Designing a nanobody against CV_3559

The target is the UPF0225 protein CV_3559 from Chromobacterium violaceum.

Target sequence: MKSKKQARAACPCGGGELAACCGRYLGPDASPAPTAQALMRSRYSAYALGLEDYLLATWHPSTRPEALHLDEDAGVVKWIGLEVKRCEAGSERDAEGVVEFVARCKVGGKAERMHETSRFLREDGRWYYVSGLVA

Starting nanobody, numbered sequentially along the chain: EVQLVESGGGLVQPGGSLRLSCAASGRNLFFLAMAWYRQAPGKGRELVAGIAALGGTNYADSVKGRFTISRDNAKNTLYLQMNSLRPEDTAVYYCAASRENLLGEGSSNPEYWDYWGQGTLVTVSS

Backbone model:
Amino acid sequence: MKSKKQARAACPCGGGELAACCGRYLGPDASPAPTAQALMRSRYSAYALGLEDYLLATWHPSTRPEALHLDEDAGVVKWIGLEVKRCEAGSERDAEGVVEFVARCKVGGKAERMHETSRFLREDGRWYYVSGLVA
Amino acid sequence: EVQLVESGGGLVQPGGSLRLSCAASGRNLFFLAMAWYRQAPGKGRELVAGIAALGGTNYADSVKGRFTISRDNAKNTLYLQMNSLRPEDTAVYYCAASRENLLGEGSSNPEYWDYWGQGTLVTVSS
Repeated sequence: MKSKKQARAACPCGGGELAACCGRYLGPDASPAPTAQALMRSRYSAYALGLEDYLLATWHPSTRPEALHLDEDAGVVKWIGLEVKRCEAGSERDAEGVVEFVARCKVGGKAERMHETSRFLREDGRWYYVSGLVA
Repeated sequence: EVQLVESGGGLVQPGGSLRLSCAASGRNLFFLAMAWYRQAPGKGRELVAGIAALGGTNYADSVKGRFTISRDNAKNTLYLQMNSLRPEDTAVYYCAASRENLLGEGSSNPEYWDYWGQGTLVTVSS
């Protein structure tokens, strides 16, 4: 039942209804995110929704962690907002992309703000998260 | 600024266990890539285990299955649980943090870590 409820819910990324926004990329048989920004937004939504497999699958192999352990952060970290600040390249035909964003969450009940500039690579028709610099 | 203070080192017999702690201040460690390094006498610093910003872990082959990196976000503290200790694990252990998420190939290079603690000595001897 969670997938049907999540499809009607607001997208965590702020882009409207989940099914019409990041949900287009998050499910089984979903299309890959077509741009670096779309991937970044969908990864934010995946963190908010606890979708570990999606995060690992969209992480570039050169920087992918061995395990992510999202369930250990459950109940401690709650994602509450996302603002994309800028994008450099990252279109459907580009090989590289940069997305700068601010994500907001609560950690142990305390409001926190993460300002990150993230790098993405497009390989074999799919976008991957490579790394980020947190300001 | 980020400040890192390690504790929990000591003398332990082979086969024993220790838990190292690294108290962080200045930033929430959840948003930092963090790592444990160690340095044996006369040797360079080597990566032991890393945890990416927002989660994710890697381990050096020499410690896989014996050591576990973890964190308590509410206490802003990084941990290293060390089990089945061997004399070759004897070293000063350092906590490190970076604003960059460098797990994978880049995270073994100590020059990429922005912040370091002062170290805690672990001695494993019979």

Every structure and binding outcome here comes from computation, and none is measured.

Step 1. The starting binder is the parent sequence, and its placement is too uncertain to assign contacts. How do F30Y in CDR1, G56M in CDR2 and R99G in CDR3 together affect its recognition of the target?

Prediction: Recognition suffers, so the parent sequence stays. The variant cannot be placed reliably either, and no single replacement can be blamed.

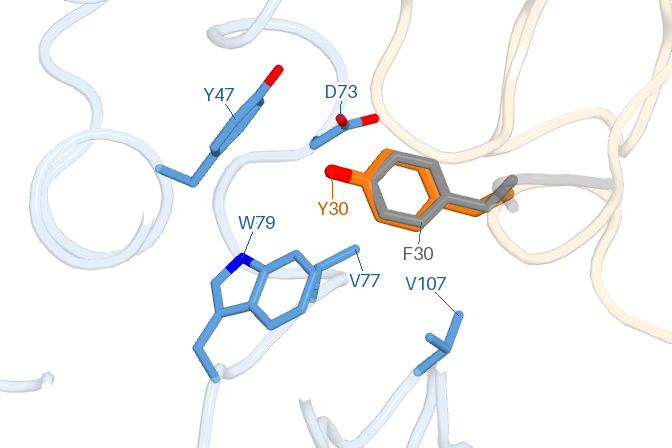
Binder F30Y, old side chain gray and new one orange, with target Y47, D73, V77, W79 and V107 in blue. In every panel, a dashed line is a polar contact in that particular model; the discussion ignores those that don't recur across predictions.

Step 2. Is binding weaker or stronger with R99L alone, which trades a positive charge in CDR3 for a hydrophobic side chain?

Prediction: Neither. The binder's position remains unclear, and the replacement is not kept.

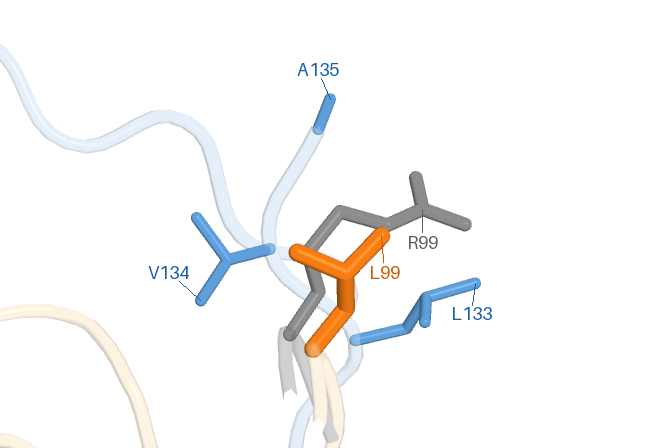
Binder R99L with target L133, V134 and A135.

Step 3. F31W enlarges an aromatic ring in CDR1. How does this variant stack up against the parent sequence?

Prediction: Roughly level. The larger ring brings no dependable binding arrangement, and the binder keeps F31.

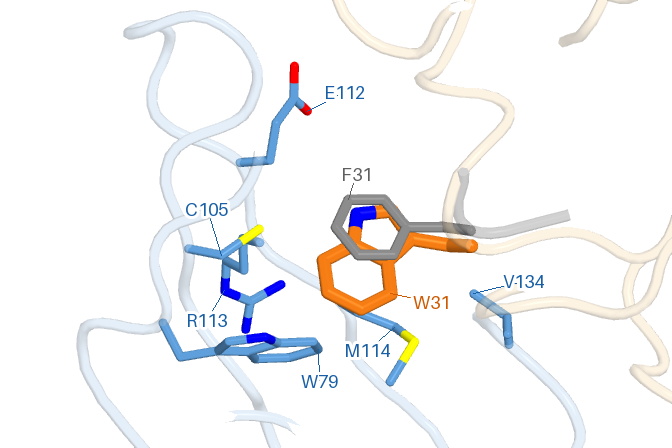
Binder F31W with target W79, C105, E112 and M114.

Step 4. What do Y59H in CDR2 and N101S in CDR3, both smaller polar side chains, do to recognition?

Prediction: It looks essentially the same. Contacts are still unresolved, and neither replacement is carried forward.

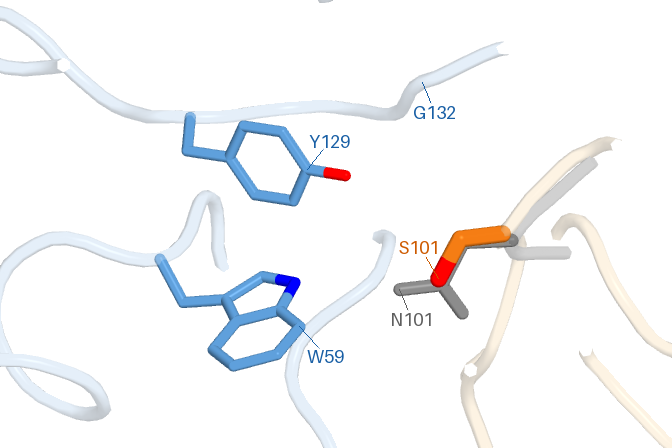
Binder N101S with target W59, Y129 and G132.

Step 5. Weaker or stronger: the binder with A52L and N58D in CDR2 and E100P in CDR3?

Prediction: Weaker, and all three are dropped. Proline may restrict the loop unfavorably, but there is no trustworthy structure to support that guess.

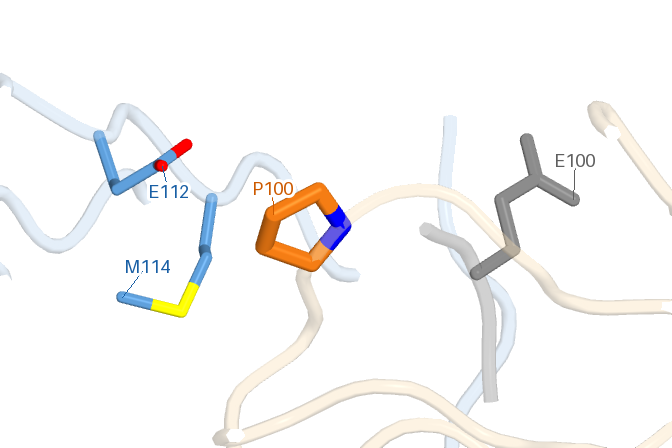
Binder E100P with target E112 and M114, the old binder overlaid on the new pose.

Step 6. R27I removes a positive charge from CDR1. Where does it stand against the parent sequence on binding?

Prediction: About level, with the placement still in doubt. The binder retains R27.

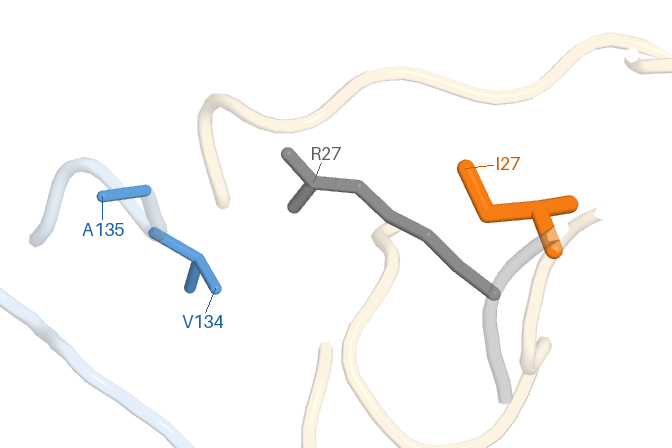
Binder R27I with target V134 and A135.

Step 7. How does recognition respond to N101Y, which puts a bulky ring into CDR3?

Prediction: It suffers, and the binder retains N101. Serine was tolerated here alongside Y59H, so size may matter, though no reliable contacts confirm it.

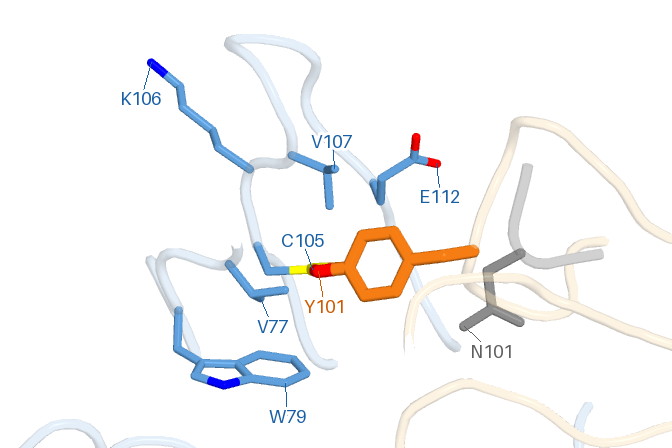
Binder N101Y with target V77, W79, C105 and V107, the old binder overlaid on the new pose.

Step 8. Does F30Y by itself, adding a hydroxyl to the CDR1 ring, weaken or strengthen binding?

Prediction: Neither, so it is not kept. The binder can now be placed, with Y30 hydrogen bonding to target D73 and resting against target D73 and V77, but these contacts bring no clear advantage.

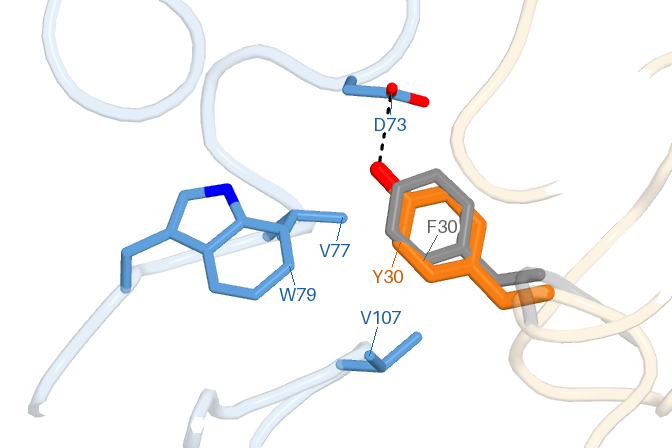
Binder F30Y with target D73, V77, W79 and V107.

Step 9. E100Q turns a CDR3 acid with no assignable contacts into a neutral amide. How does it compare with the parent sequence?

Prediction: Ahead of it, and this variant becomes the parent sequence. Q100 only grazes target G132 and L133, too little to explain the gain directly.

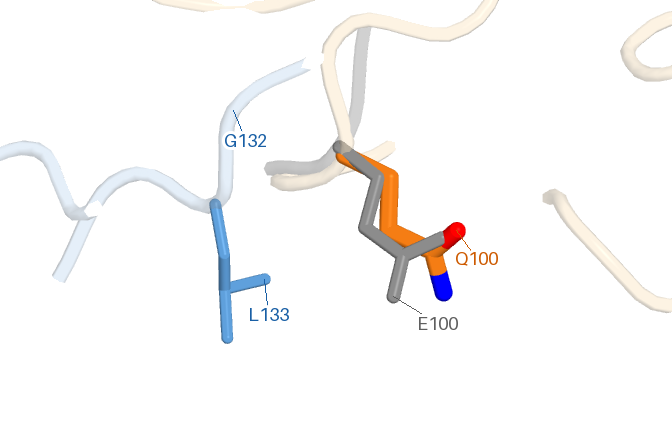
Binder E100Q with target G132 and L133.

Step 10. Binder F30 now lies against target V77 and W79, while binder R99 rests on target L133 and shares a backbone hydrogen bond with target V134. What is the effect of F30Y with R99L on recognition?

Prediction: Recognition suffers, and the pair is discarded. The binder no longer has a well-defined position. Each replacement was neutral alone in the starting sequence, so their effects seem to depend on each other or on Q100.

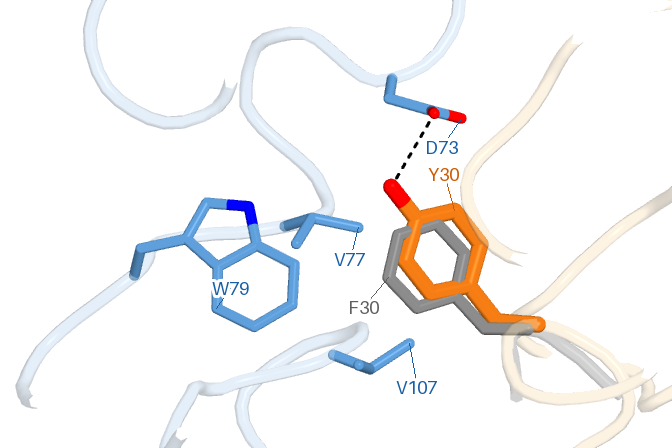
Binder F30Y with target D73, V77, W79 and V107.

Step 11. Binder F30 touches target V77 and W79, whereas A53 in CDR2 and G106 in CDR3 have no lasting contacts. Is binding weaker or stronger with F30Y, A53K and G106R?

Prediction: Slightly stronger, and all three are kept. Y30 hydrogen bonds to target D73 and still touches target V77. K53 forms a salt bridge with target E116 and leans on target V134, while R106 sits near the like charge of target R119.

Contacts also shift along CDR3: binder R99, L103 and E105 gain contacts with target V134, P65 and S62, respectively, while binder N101 and L102 stop packing against target G132 and S131. The new bonds to target acids may outweigh some repulsion, but the contributions cannot be separated.

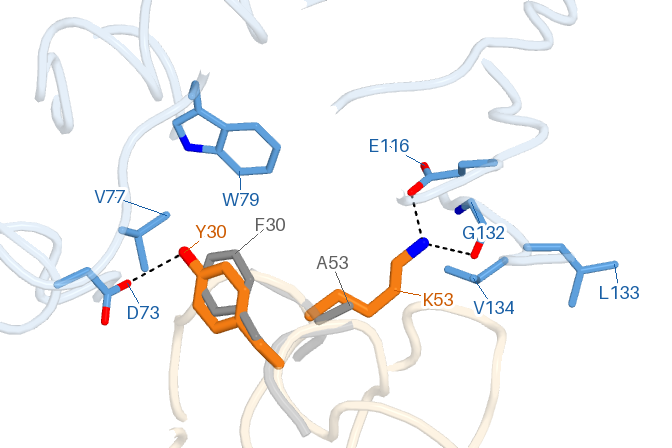
Binder F30Y and A53K with target D73, V77, W79, E116 and V134.

Step 12. N58 in CDR2 touches target E66 and hydrogen bonds to its backbone, and L103 in CDR3 rests on target P65. How does a variant with N58D and L103A stack up against the parent sequence?

Prediction: Far ahead, and both are carried forward. D58 keeps the hydrogen bond despite lying near the negative charge of target E66, and both D58 and A103 touch target P65. Binder R99 loses its packing against target V134, and binder E105 its backbone bond to target S62. A smaller residue at 103 may let both loops settle around the proline, although neither replacement is tested alone.

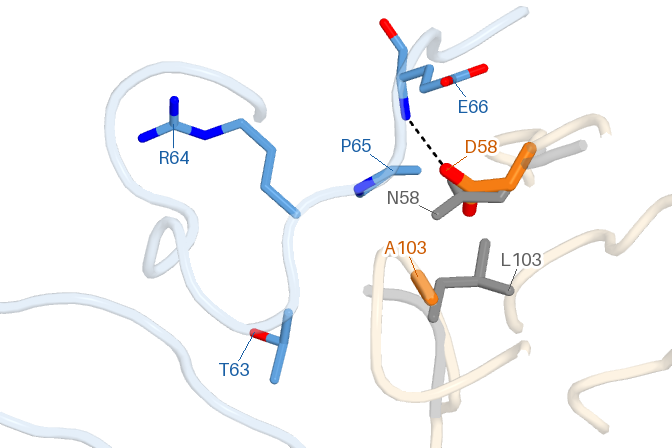
Binder L103A and N58D with target T63, R64, P65 and E66.

Step 13. Binder R99 and Q100 both lie against target L133, and R99 also hydrogen bonds to the backbone of target V134. How do R99L and Q100E affect recognition?

Prediction: Recognition improves, and both enter the parent sequence. L99 keeps the backbone-to-backbone bond with target V134, while the restored E100 touches target L133 and adds a hydrogen bond to target S131. That bond may help, but glutamine was preferred in step 9, so the better residue at 100 appears to depend on its surroundings.

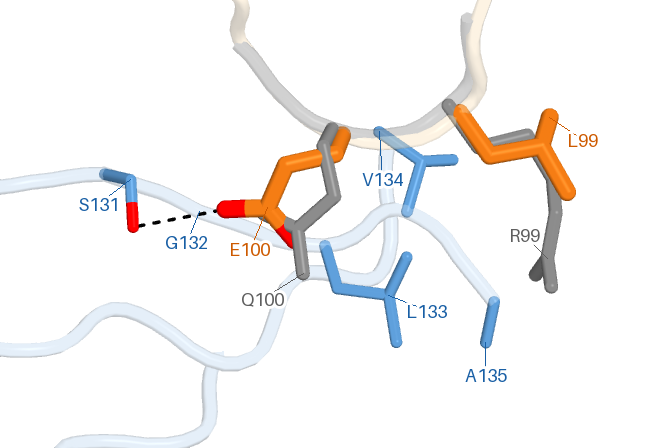
Binder R99L and Q100E with target S131, L133 and V134.

Step 14. R27 in CDR1 hydrogen bonds to the backbone of target A135. Weaker or stronger: the binder with R27M?

Prediction: Weaker, so R27 stays. M27 touches target V134, but its side chain cannot donate the lost bond, a likely cost. Binder E100 trades packing against target L133 for a salt bridge with target R119, and binder F31 and N101 gain contacts with target R113 and S131, without making up the difference. R27I may have been harmless earlier because that binder had no settled position.

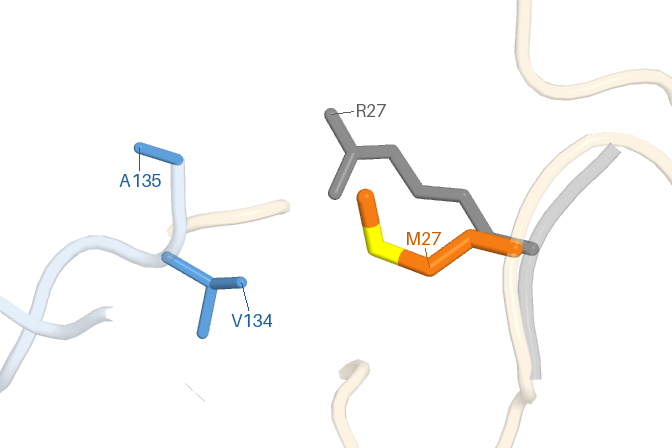
Binder R27M with target V134 and A135.

Step 15. Binder D58 touches target P65 and bonds to the backbone of target E66, close to that residue's negative charge. Where does D58H stand against the parent sequence?

Prediction: Far behind, and D58 is retained. H58 rests against target E66 but loses both the hydrogen bond and the proline contact, while binder N101 gains packing with target G132. Asparagine and aspartate both made that bond, suggesting that a short polar side chain matters more here than relieving repulsion.

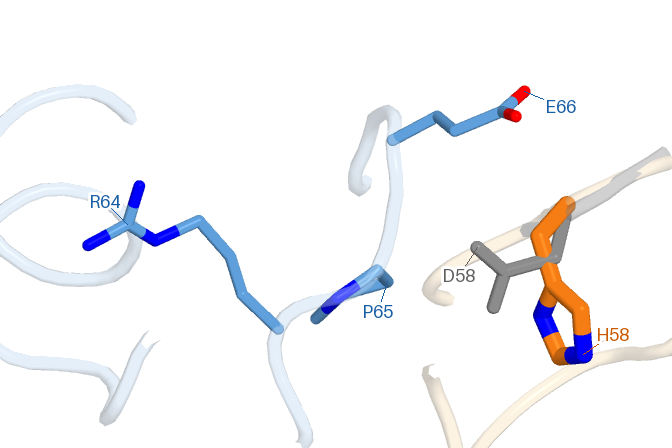
Binder D58H with target R64, P65 and E66.

Step 16. N28 in CDR1 hydrogen bonds to target E112. In CDR3, G104 skims target S62 through P65, and R106 touches target T63 near target R119. What do N28T, G104Y and R106T do to recognition?

Prediction: It suffers greatly, and none is kept. T28 touches target E112 without the hydrogen bond, Y104 lies on target P65, and T106 has no stable partner. Binder D58 loses its proline contact and its bond to target E66, and binder K53 loses a bond to target G132, despite new packing by Y30, F31 and K53. The tyrosine may crowd D58 away, though the other replacements could also contribute.

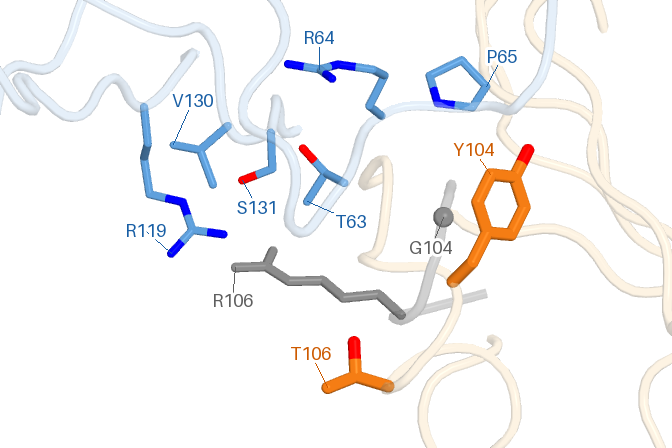
Binder G104Y and R106T with target T63, R64, P65 and R119.

Step 17. G56 in CDR2 lightly brushes target P65, A67 and L68, as G104 does target S62 through P65. Is binding weaker or stronger with G56Y and G104H?

Prediction: Much weaker, so both glycines remain. The variant cannot be positioned with any certainty. One or both sites probably lack room for a ring or need glycine's backbone flexibility.

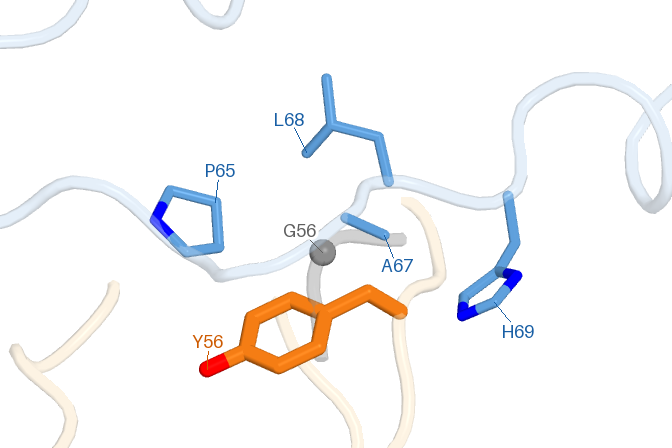
Binder G56Y with target P65, A67, L68 and H69.

Step 18. L99 in CDR3 pairs its backbone with that of target V134. How does L99V compare with the parent sequence on binding?

Prediction: Far behind, and L99 stays. V99 touches target V134 without the backbone bond, and the binder shifts. Its R27, N28 and K53 lose their polar links to target A135, E112 and E116, while R27, N28 and Y30 find target R113, V107 and V76. Valine branches next to the backbone, unlike leucine or arginine, and may disturb the pairing that both of those allow.

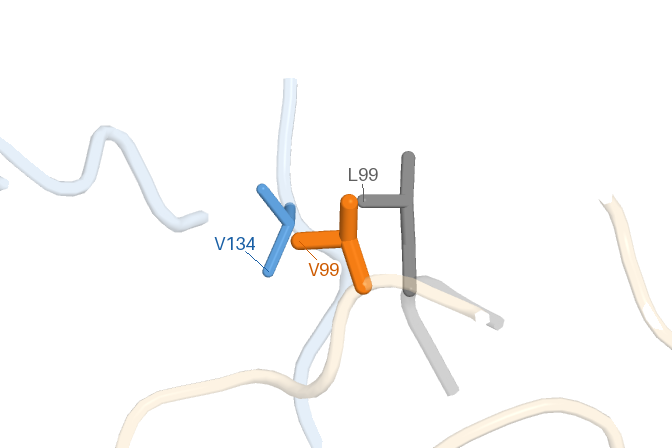
Binder L99V with target V134, the old binder overlaid on the new pose.

Step 19. S108 in CDR3 makes no persistent contact with the target. What effect does S108R have on recognition?

Prediction: Recognition improves slightly, and the replacement is kept. R108 forms a salt bridge with target E66, probably because its long, positive side chain reaches an acid that serine cannot.

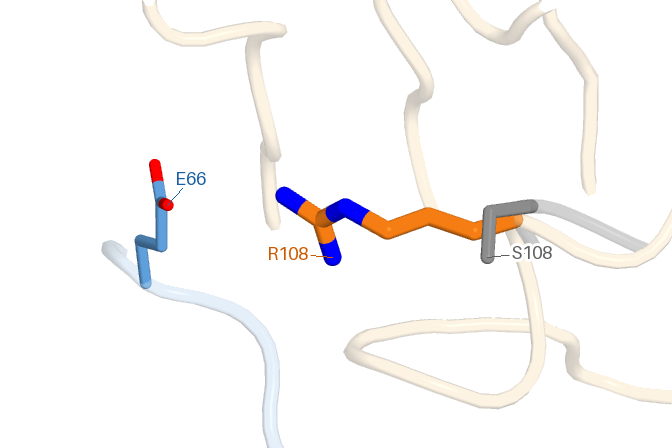
Binder S108R with target E66.

The best design overall carries F30Y, A53K, N58D, R99L, L103A, G106R and S108R. It is predicted to bind far better than the start, with a confidently modelled interface.

Final sequence: EVQLVESGGGLVQPGGSLRLSCAASGRNLYFLAMAWYRQAPGKGRELVAGIAKLGGTDYADSVKGRFTISRDNAKNTLYLQMNSLRPEDTAVYYCAASLENLAGERSRNPEYWDYWGQGTLVTVSS

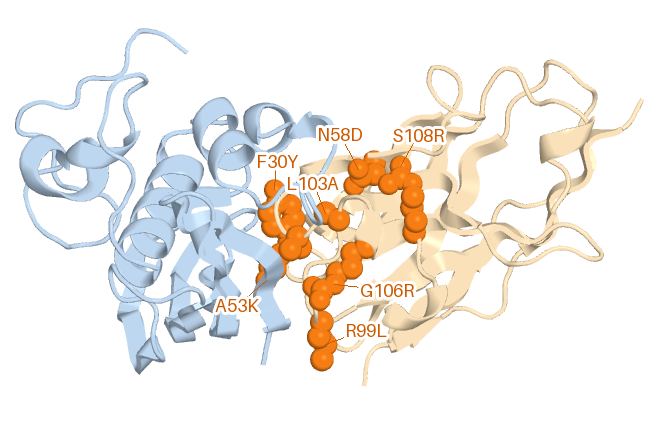
The whole final complex, with the target pale blue, the binder pale orange and side chains that differ from the start as orange spheres.

The predictions favor a binder that hydrogen bonds to two stretches of target backbone. At the target's C-terminal end, binder N101, L99 and R27 bond to G132, V134 and A135, respectively, and binder E100 bonds to target S131 nearby. Arginine suits position 27, and leucine suits 99 when accompanied by E100. Along target P65 to A67, binder T57, D58 and Y59 supply the bonds, and the favored combination is a short polar residue at 58 with a small one at 103.

Hydrophobic side chains cover the target's nonpolar surface in the model: binder Y30 meets target V77, binder F31 meets target C105 and M114, and binder L54 meets target Y47 and W79. The target's acids take hydrogen bond donors or positive partners. Target D73 pairs with binder Y30 and framework R71, target E112 with binder N28, target E116 with binder K53, and target E66 with binder R108 and framework K64. Most of these contacts are not tested individually.

The predictions disfavor valine at binder position 99, histidine at 58, methionine at 27 and, in the starting sequence, tyrosine at 101. Rings at 56 and 104 also fare poorly, though they appear only in combinations. Overall, the predictions favor preserving hydrogen bonds to the target's backbone over adding bulk or removing a nearby like charge.